# Binder design against the DUF3244 domain-containing protein of Ornithobacterium rhinotracheale

Target: MKKNKFPHILGALFFAILLISCKNTVNSQDINMPLVINPEYRIYDTHGERGYEVSFTLKQKSPRPVAIVLNKIKQNLSDNDYQGKSYHFNVITHTKIKDYKIEVYNSTPNGLIYKDKDTYYLQPIFFNLKN

Starting binder: EETLIIPVNKNGQRRYFYIERSDNDGDDDYDYYLESADDEDDLKQISQEEFQKYIKEAAKESQ

In silico complex, binder last:
């Protein structure tokens, strides 16, 4: 005996069931980190200092990063490291200055660190090595 | 001793990865966590290899 099977449960095409679009997003206020334009570095070795000369531009002035991680070296940033949206500074990997501390983050990805209240965020960045 | 939060936007959803770094007298310990997509309070520990795969994708979105 053959039976017709109808897989359709609802056949009313003129009325759509209104679906509630509940998006479960994180509701806590968190930082909107600016896009990073032309993240580059070159290696330098001069006058007893070695490191990375870094440059990039942020698409927005704020918020500002408080540190960089580049090739396992973490270094704090200060107001001397930027003008407007443009950043240019050295990450020191070796120096003859006796009391200079080089912080090593062996397994932290490259990127920019931001602080919002008591919370630290990492924005991962691929920095392009130049000659 | 220190925690870094890595927000990632993928497919219209915001997810959070966590790095926890502990200083052990010159040898740092690293643990990596991911928030569940279905439960924001549920952190799952992930491997460094899985973490690095997600981070490479996240770096593309920051530039």

All structures here are computed, and every verdict on binding comes from a prediction of the interface, not a measurement.

## Step 1: Ile5 to Phe, Ile6 to Tyr, Glu61 to Met

In the binder's first strand, Ile5 pairs backbones with target Tyr120 and Leu122, while Ile6 rests against target Leu122 and Pro124. Helix residue Glu61 grazes target Leu35. What do these replacements do?

Result: The design is predicted to bind far worse, with no reliable placement on the target. The two rings may crowd the paired strands. The starting binder remains the baseline.

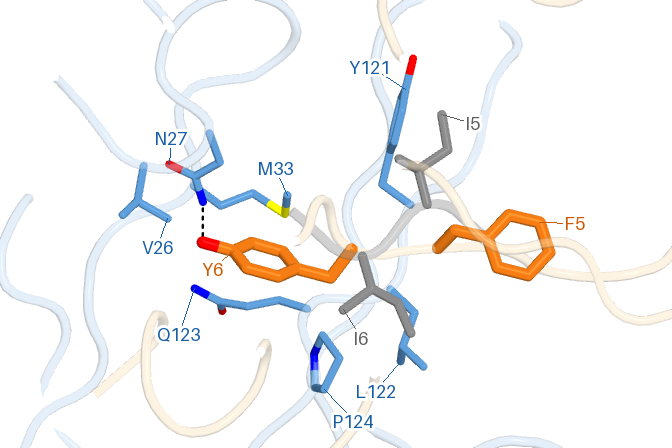
Ile5 to Phe and Ile6 to Tyr near target Tyr121, Leu122 and Pro124, with old side chains gray, new ones orange and target residues blue. The close-ups each come from a single predicted structure, whose polar contacts are dashed; the description keeps to bonds found in a majority of the models.

## Step 2: Glu35 to Tyr, Phe51 to Leu, Ile55 to Val

The binder's helix meets target Pro109 through Phe51 and Ile55, the latter also reaching target Pro124. Glu35 has no lasting contact. How does a trimmed helix face fare?

Result: These replacements are predicted to strengthen binding, and all three enter the baseline. Val55 keeps both prolines, Leu51 only brushes Pro109, and Tyr35 skims target Ala12. Smaller side chains may let the helix settle, though no single replacement can be credited.

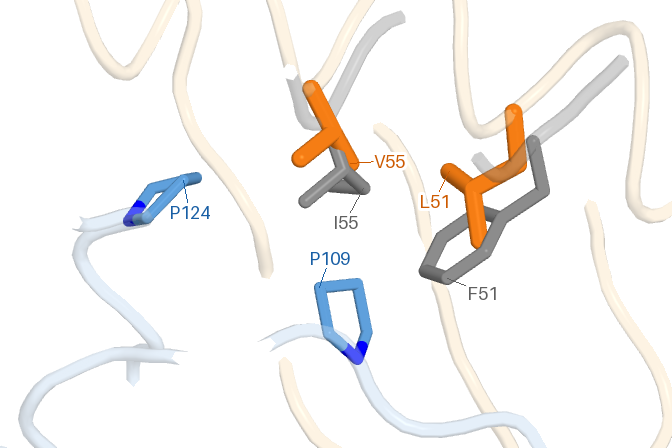
Ile55 to Val and Phe51 to Leu by target Pro109 and Pro124, with the old binder overlaid on the new pose.

## Step 3: Tyr32 to Phe, Ser47 to Thr, Gln48 to Glu

Binder Tyr32 and Gln48 hydrogen-bond to the target backbone at Asn106 and Ser107 respectively; Ser47 makes no regular contact. Do those bonds matter?

Result: The replacements are predicted to be tolerated, and the baseline stands. Both bonds go, but Phe32 lies against target Tyr105 and Asn106, and Glu48 forms a salt bridge with target Lys72, perhaps compensating.

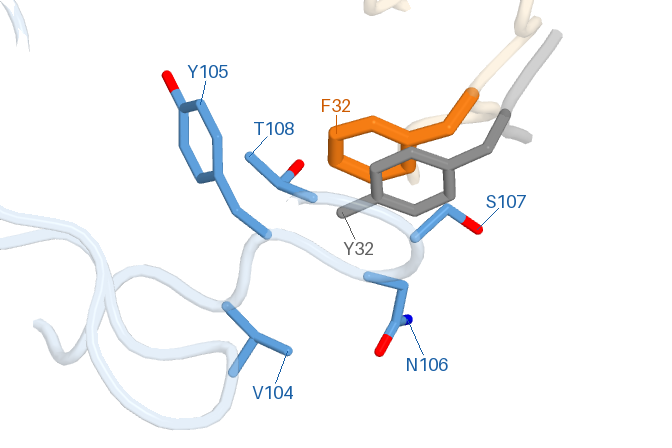
Tyr32 to Phe beside target Tyr105, Asn106 and Ser107.

## Step 4: Ile6 to Tyr, Tyr35 to His, Ser62 to Ala

Binder Ile6 contacts target Leu122 and Pro124, Tyr35 skims target Ala12, and Ser62 shares a backbone hydrogen bond with target Val36. What happens when all three change?

Result: The set is predicted to be severely damaging and is dropped. Again no trustworthy pose emerges. Tyr6, shared with step 1, is the likeliest cause, probably being too bulky.

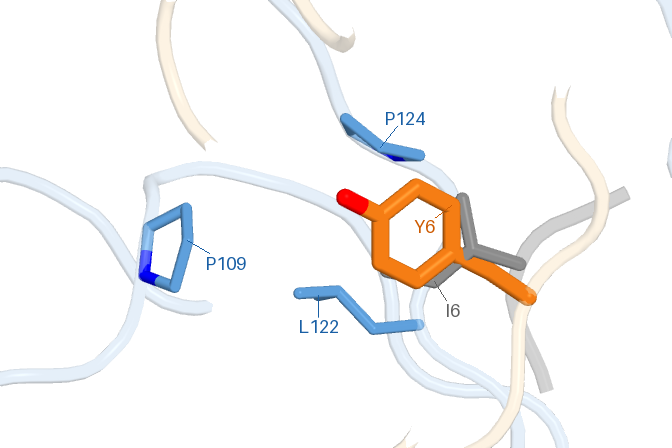
Ile6 to Tyr among target Pro109, Leu122 and Pro124.

## Step 5: Asp23 to Tyr, Tyr35 to Asn, Lys56 to Gln

Of these binder residues, only Tyr35 reaches the target, lightly, at Ala12. Does the periphery count?

Result: Predicted binding is about the same, so the baseline stays. None of the new side chains engages the target, suggesting that the Tyr35 ring is dispensable.

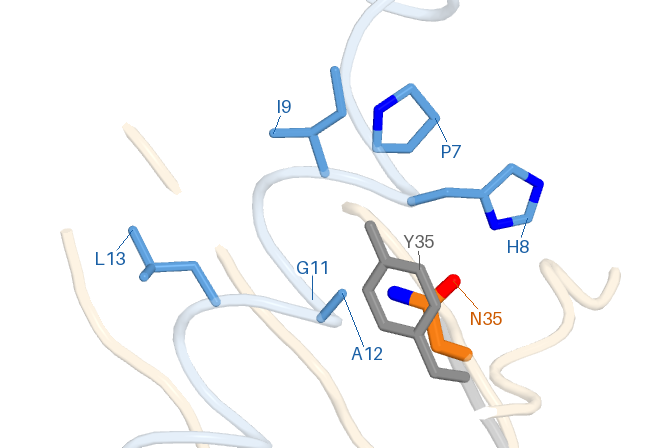
Tyr35 to Asn near target Ala12.

## Step 6: Ile19 to Arg, Glu20 to Asp, Tyr35 to Glu

Ile19, in the binder's second strand, sits against target Thr108 and Pro109. Glu20 has no stable partner, and Tyr35 skims target Ala12. How does added charge fare?

Result: This variant is predicted to bind much more weakly and is set aside. Arg19 hydrogen-bonds to Thr108 but gives up Pro109; the binder moves, and its Glu2 and Arg21 lose target Tyr105. A charged group probably suits the proline's nonpolar ring poorly.

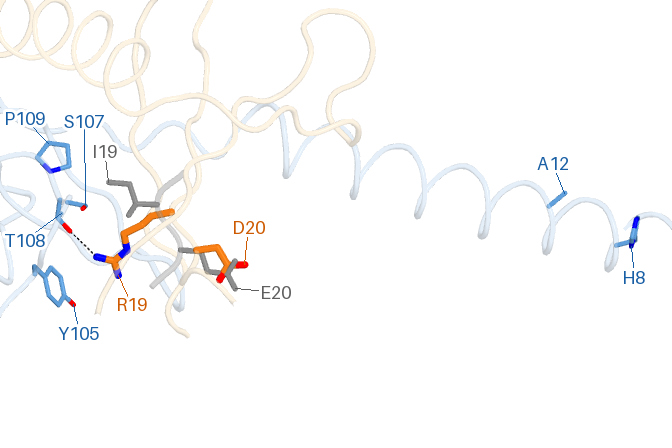
Ile19 to Arg and Glu20 to Asp near target Thr108 and Pro109.

## Step 7: Asn24 to Glu, Asp25 to Glu, Leu51 to Phe

Binder Asn24 holds no target residue, Asp25 grazes target Met1 and Lys3, and Leu51 brushes target Pro109. What follows from enlarging them?

Result: The combination is predicted to weaken binding greatly and is not kept. Phe51 presses on Pro109, while binder Ile19 loses that proline and binder Tyr32 loses target Asn106. The ring may displace its neighbours, though the glutamates could also contribute.

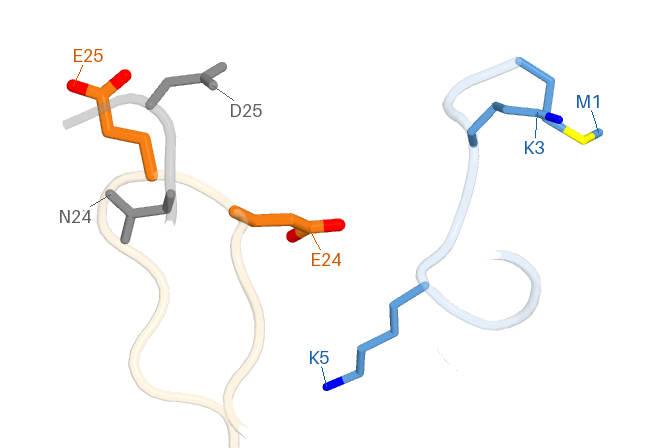
Asn24 to Glu and Asp25 to Glu near target Met1, Lys3 and Lys5.

## Step 8: Tyr16 to Phe, Tyr32 to Phe, Glu40 to Pro

Here binder Tyr16 only grazes target Asp30, Tyr32 bonds to the backbone of target Asn106, and loop residue Glu40 has no regular contact. Are the hydroxyls needed?

Result: Little change in binding is predicted, and the baseline holds. The binder repositions, with Phe16 against target Thr25 and Val26. Binder Tyr30 now bonds to the backbone of target Asn106 and Ser107, apparently covering for Tyr32.

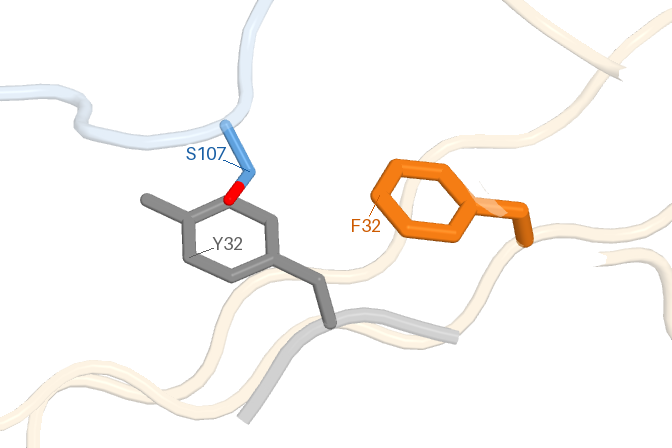
Tyr32 to Phe near target Ser107, with the old binder overlaid on the new pose.

## Step 9: Tyr18 to Pro, Glu40 to Pro, Lys56 to Ala

None of these binder residues consistently touches the target; Tyr18 lies in the second strand. Does changing them affect the interface?

Result: Binding is predicted to be far weaker, so the baseline is retained. The new residues make no contacts either, yet neighbouring Ile19 loses target Pro109. Pro40 was tolerated earlier, which points to Pro18: lacking a backbone NH, proline can disrupt a sheet.

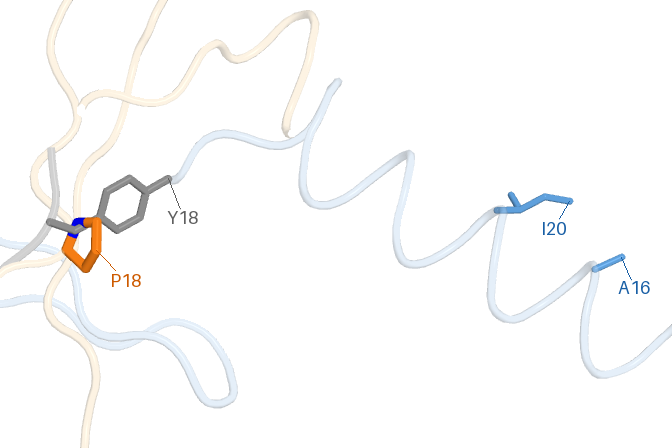
Tyr18 to Pro near target Ala16 and Ile20.

## Step 10: Leu4 to Val, Asp23 to Glu, Glu61 to Asn

Binder Leu4 nestles against target Ile113 and Tyr120, Asp23 has no partner, and Glu61 grazes target Leu35. What does a shorter residue 4 do?

Result: The replacements are predicted to be tolerated, without displacing the baseline. Val4 trades Ile113 for target Tyr121 and Leu122 while keeping Tyr120, plausibly an even exchange.

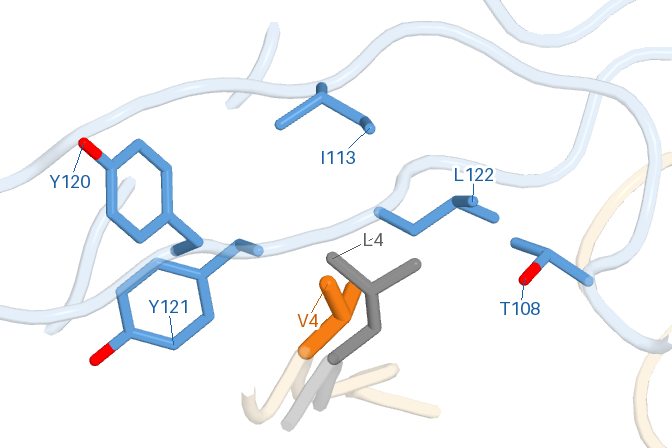
Leu4 to Val beside target Ile113, Tyr120, Tyr121 and Leu122.

## Step 11: Ile6 to Val, Asp28 to Glu, Ala37 to Glu

Binder Ile6 rests against target Leu122 and Pro124, whereas Asp28 and Ala37 make no lasting contact. How does this trio fare?

Result: The design is predicted to bind more tightly and becomes the baseline. Val6 keeps both contacts, and Glu37 makes none. Glu28 hydrogen-bonds to target Asn106, and binder Tyr30 bonds to the same loop as Tyr32 releases Asn106. Glutamate's extra reach may help, but its effect is not isolated.

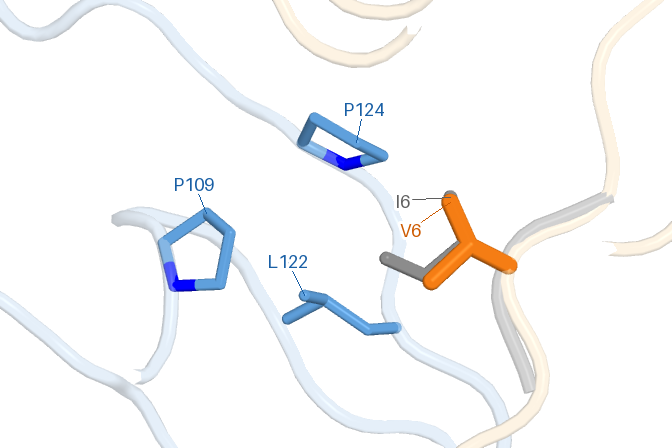
Ile6 to Val among target Pro109, Leu122 and Pro124.

## Step 12: Pro7 to Val, Tyr16 to Phe, Asp42 to Asn

Binder Pro7 lies against target Met33 and Tyr121, Tyr16 now hydrogen-bonds to target Asp30, and Asp42 has no partner. What does exchanging the proline do?

Result: A large loss of binding is predicted, and the baseline stays. Val7 adds a backbone bond to target Leu122, but the binder slides, breaking bonds to target Val104, Asn106 and Ser107. The extra strand pairing may pull it off that loop.

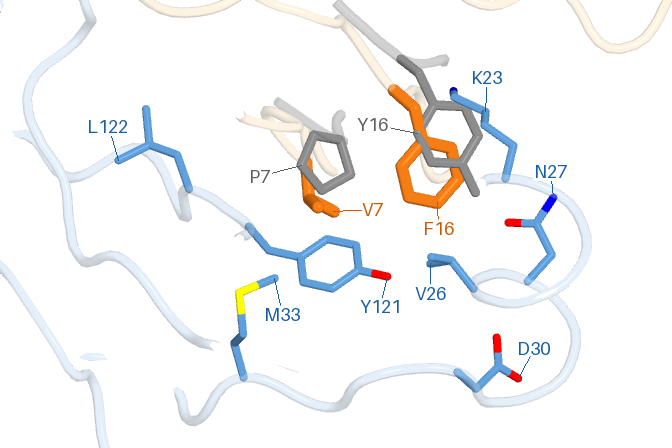
Pro7 to Val and Tyr16 to Phe near target Val26, Asp30, Met33 and Tyr121.

## Step 13: Lys10 to Leu, Tyr16 to Phe, Leu34 to Ile

Among these binder residues, only Tyr16 engages the target, at Asp30. How much does its hydrogen bond matter?

Result: The variant is predicted to bind about as well as the baseline, which remains. Phe16 leans on target Val26 instead. The bond seems optional, making Val7 the stronger suspect in step 12.

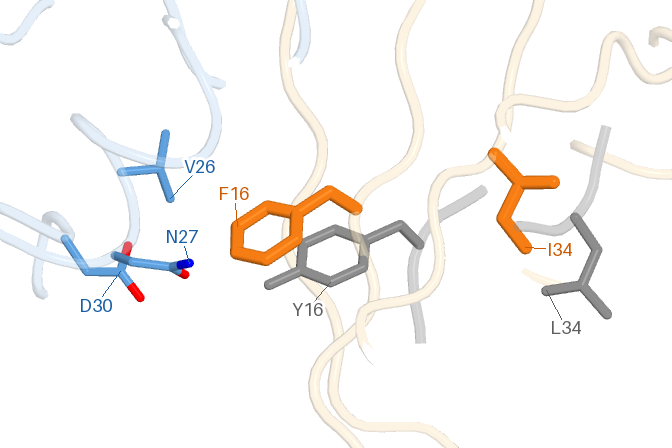
Tyr16 to Phe and Leu34 to Ile, with target Val26, Asn27 and Asp30.

## Step 14: Ile5 to Phe, Arg14 to Lys, Tyr30 to Gln

Binder Ile5 touches target Thr119 and Tyr121, Arg14 forms a salt bridge with target Asp30, and Tyr30 bonds to the backbone of target Asn106 and Ser107. Can other side chains serve?

Result: The set is predicted to be highly damaging and is discarded. Phe5 keeps the strand pairing and Lys14 the salt bridge, but Gln30 loses both bonds, and binder Pro7 leaves target Tyr121. Glutamine's shorter reach or crowding by Phe5 could be responsible.

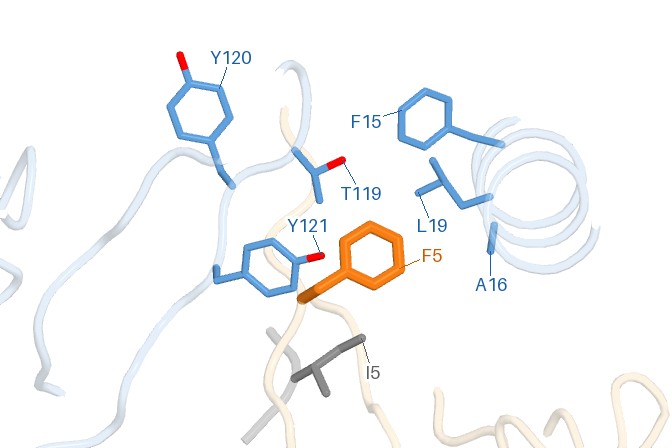
Ile5 to Phe beside target Thr119, Tyr120 and Tyr121.

## Step 15: Leu4 to Ile, Tyr16 to Phe, Ala59 to Leu

Binder Leu4 contacts target Ile113, Tyr120 and Leu122, Tyr16 bonds to target Asp30, and helix residue Ala59 meets target Pro124 and Ile125. What do these nonpolar replacements do?

Result: The design is predicted to bind worse, leaving the baseline in place. Ile4 retains only Leu122. Leu59 keeps its partners, but binder Ser62 loses target Val36 and Gln123, suggesting that added bulk lifts the helix end.

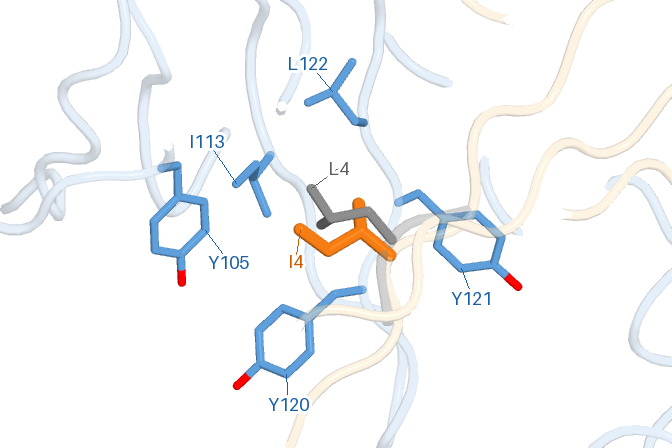
Leu4 to Ile near target Ile113, Tyr120 and Leu122, with the old binder overlaid on the new pose.

## Step 16: Pro7 to Val, Glu40 to Pro, Ala59 to Leu

Binder Pro7 touches target Met33 and Tyr121, Ala59 meets target Pro124 and Ile125, and Glu40 has no regular contact. How do the replacements combine?

Result: Together they are predicted to weaken binding sharply and are not adopted. Val7 again bonds to target Leu122, Pro40 meets target Lys23, and Leu59 adds target Phe126. However, the binder moves, and its Ile19 loses target Pro109. As in step 12, Val7 may favor a poorer placement.

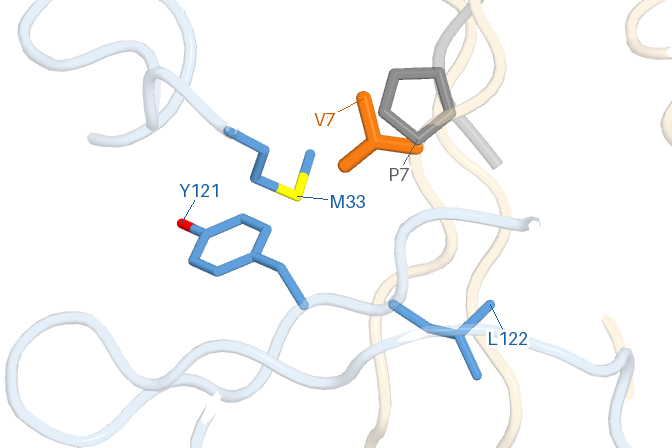
Pro7 to Val beside target Met33, Tyr121 and Leu122.

## The final design

The best design comes from step 11, carrying Ile6 to Val, Asp28 to Glu, Glu35 to Tyr, Ala37 to Glu, Phe51 to Leu and Ile55 to Val. It is predicted to bind far better than the start, with a confidently modelled interface.

Final binder: EETLIVPVNKNGQRRYFYIERSDNDGDEDYDYYLYSEDDEDDLKQISQEELQKYVKEAAKESQ

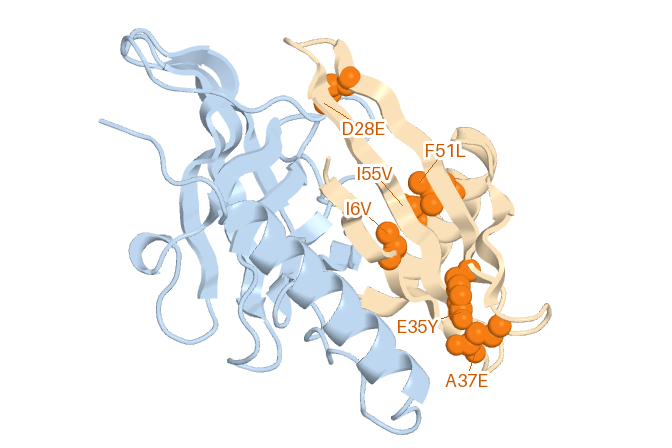
The final complex, with the target pale blue, the binder pale orange and side chains that differ from the start as orange spheres.

## What this target wants

The predictions favor a binder strand paired with target Tyr120 and Leu122, bearing compact nonpolar side chains: Leu or Val at 4, Ile at 5, Val or Ile at 6, and Pro at 7. Around target Pro109, Pro124 and Ile125, they favor aliphatic residues: binder Ile19, Leu51, Val55 and a small Ala59.

Polar contacts complete the modelled interface. Binder Glu28 and Tyr30 hydrogen-bond to the target's Asn106–Ser107 loop, Arg14 pairs with target Asp30, and Ser62 and Gln63 hold the backbone of target Val36 and Phe126. The hydroxyls of binder Tyr16 and Tyr32 appear optional.

Since replacements came in groups, the cautions are inferences. The predictions disfavor binders with aromatic rings at 5, 6 or 51, Val at 7, Pro at 18, Arg at 19, Gln at 30 or Leu at 59.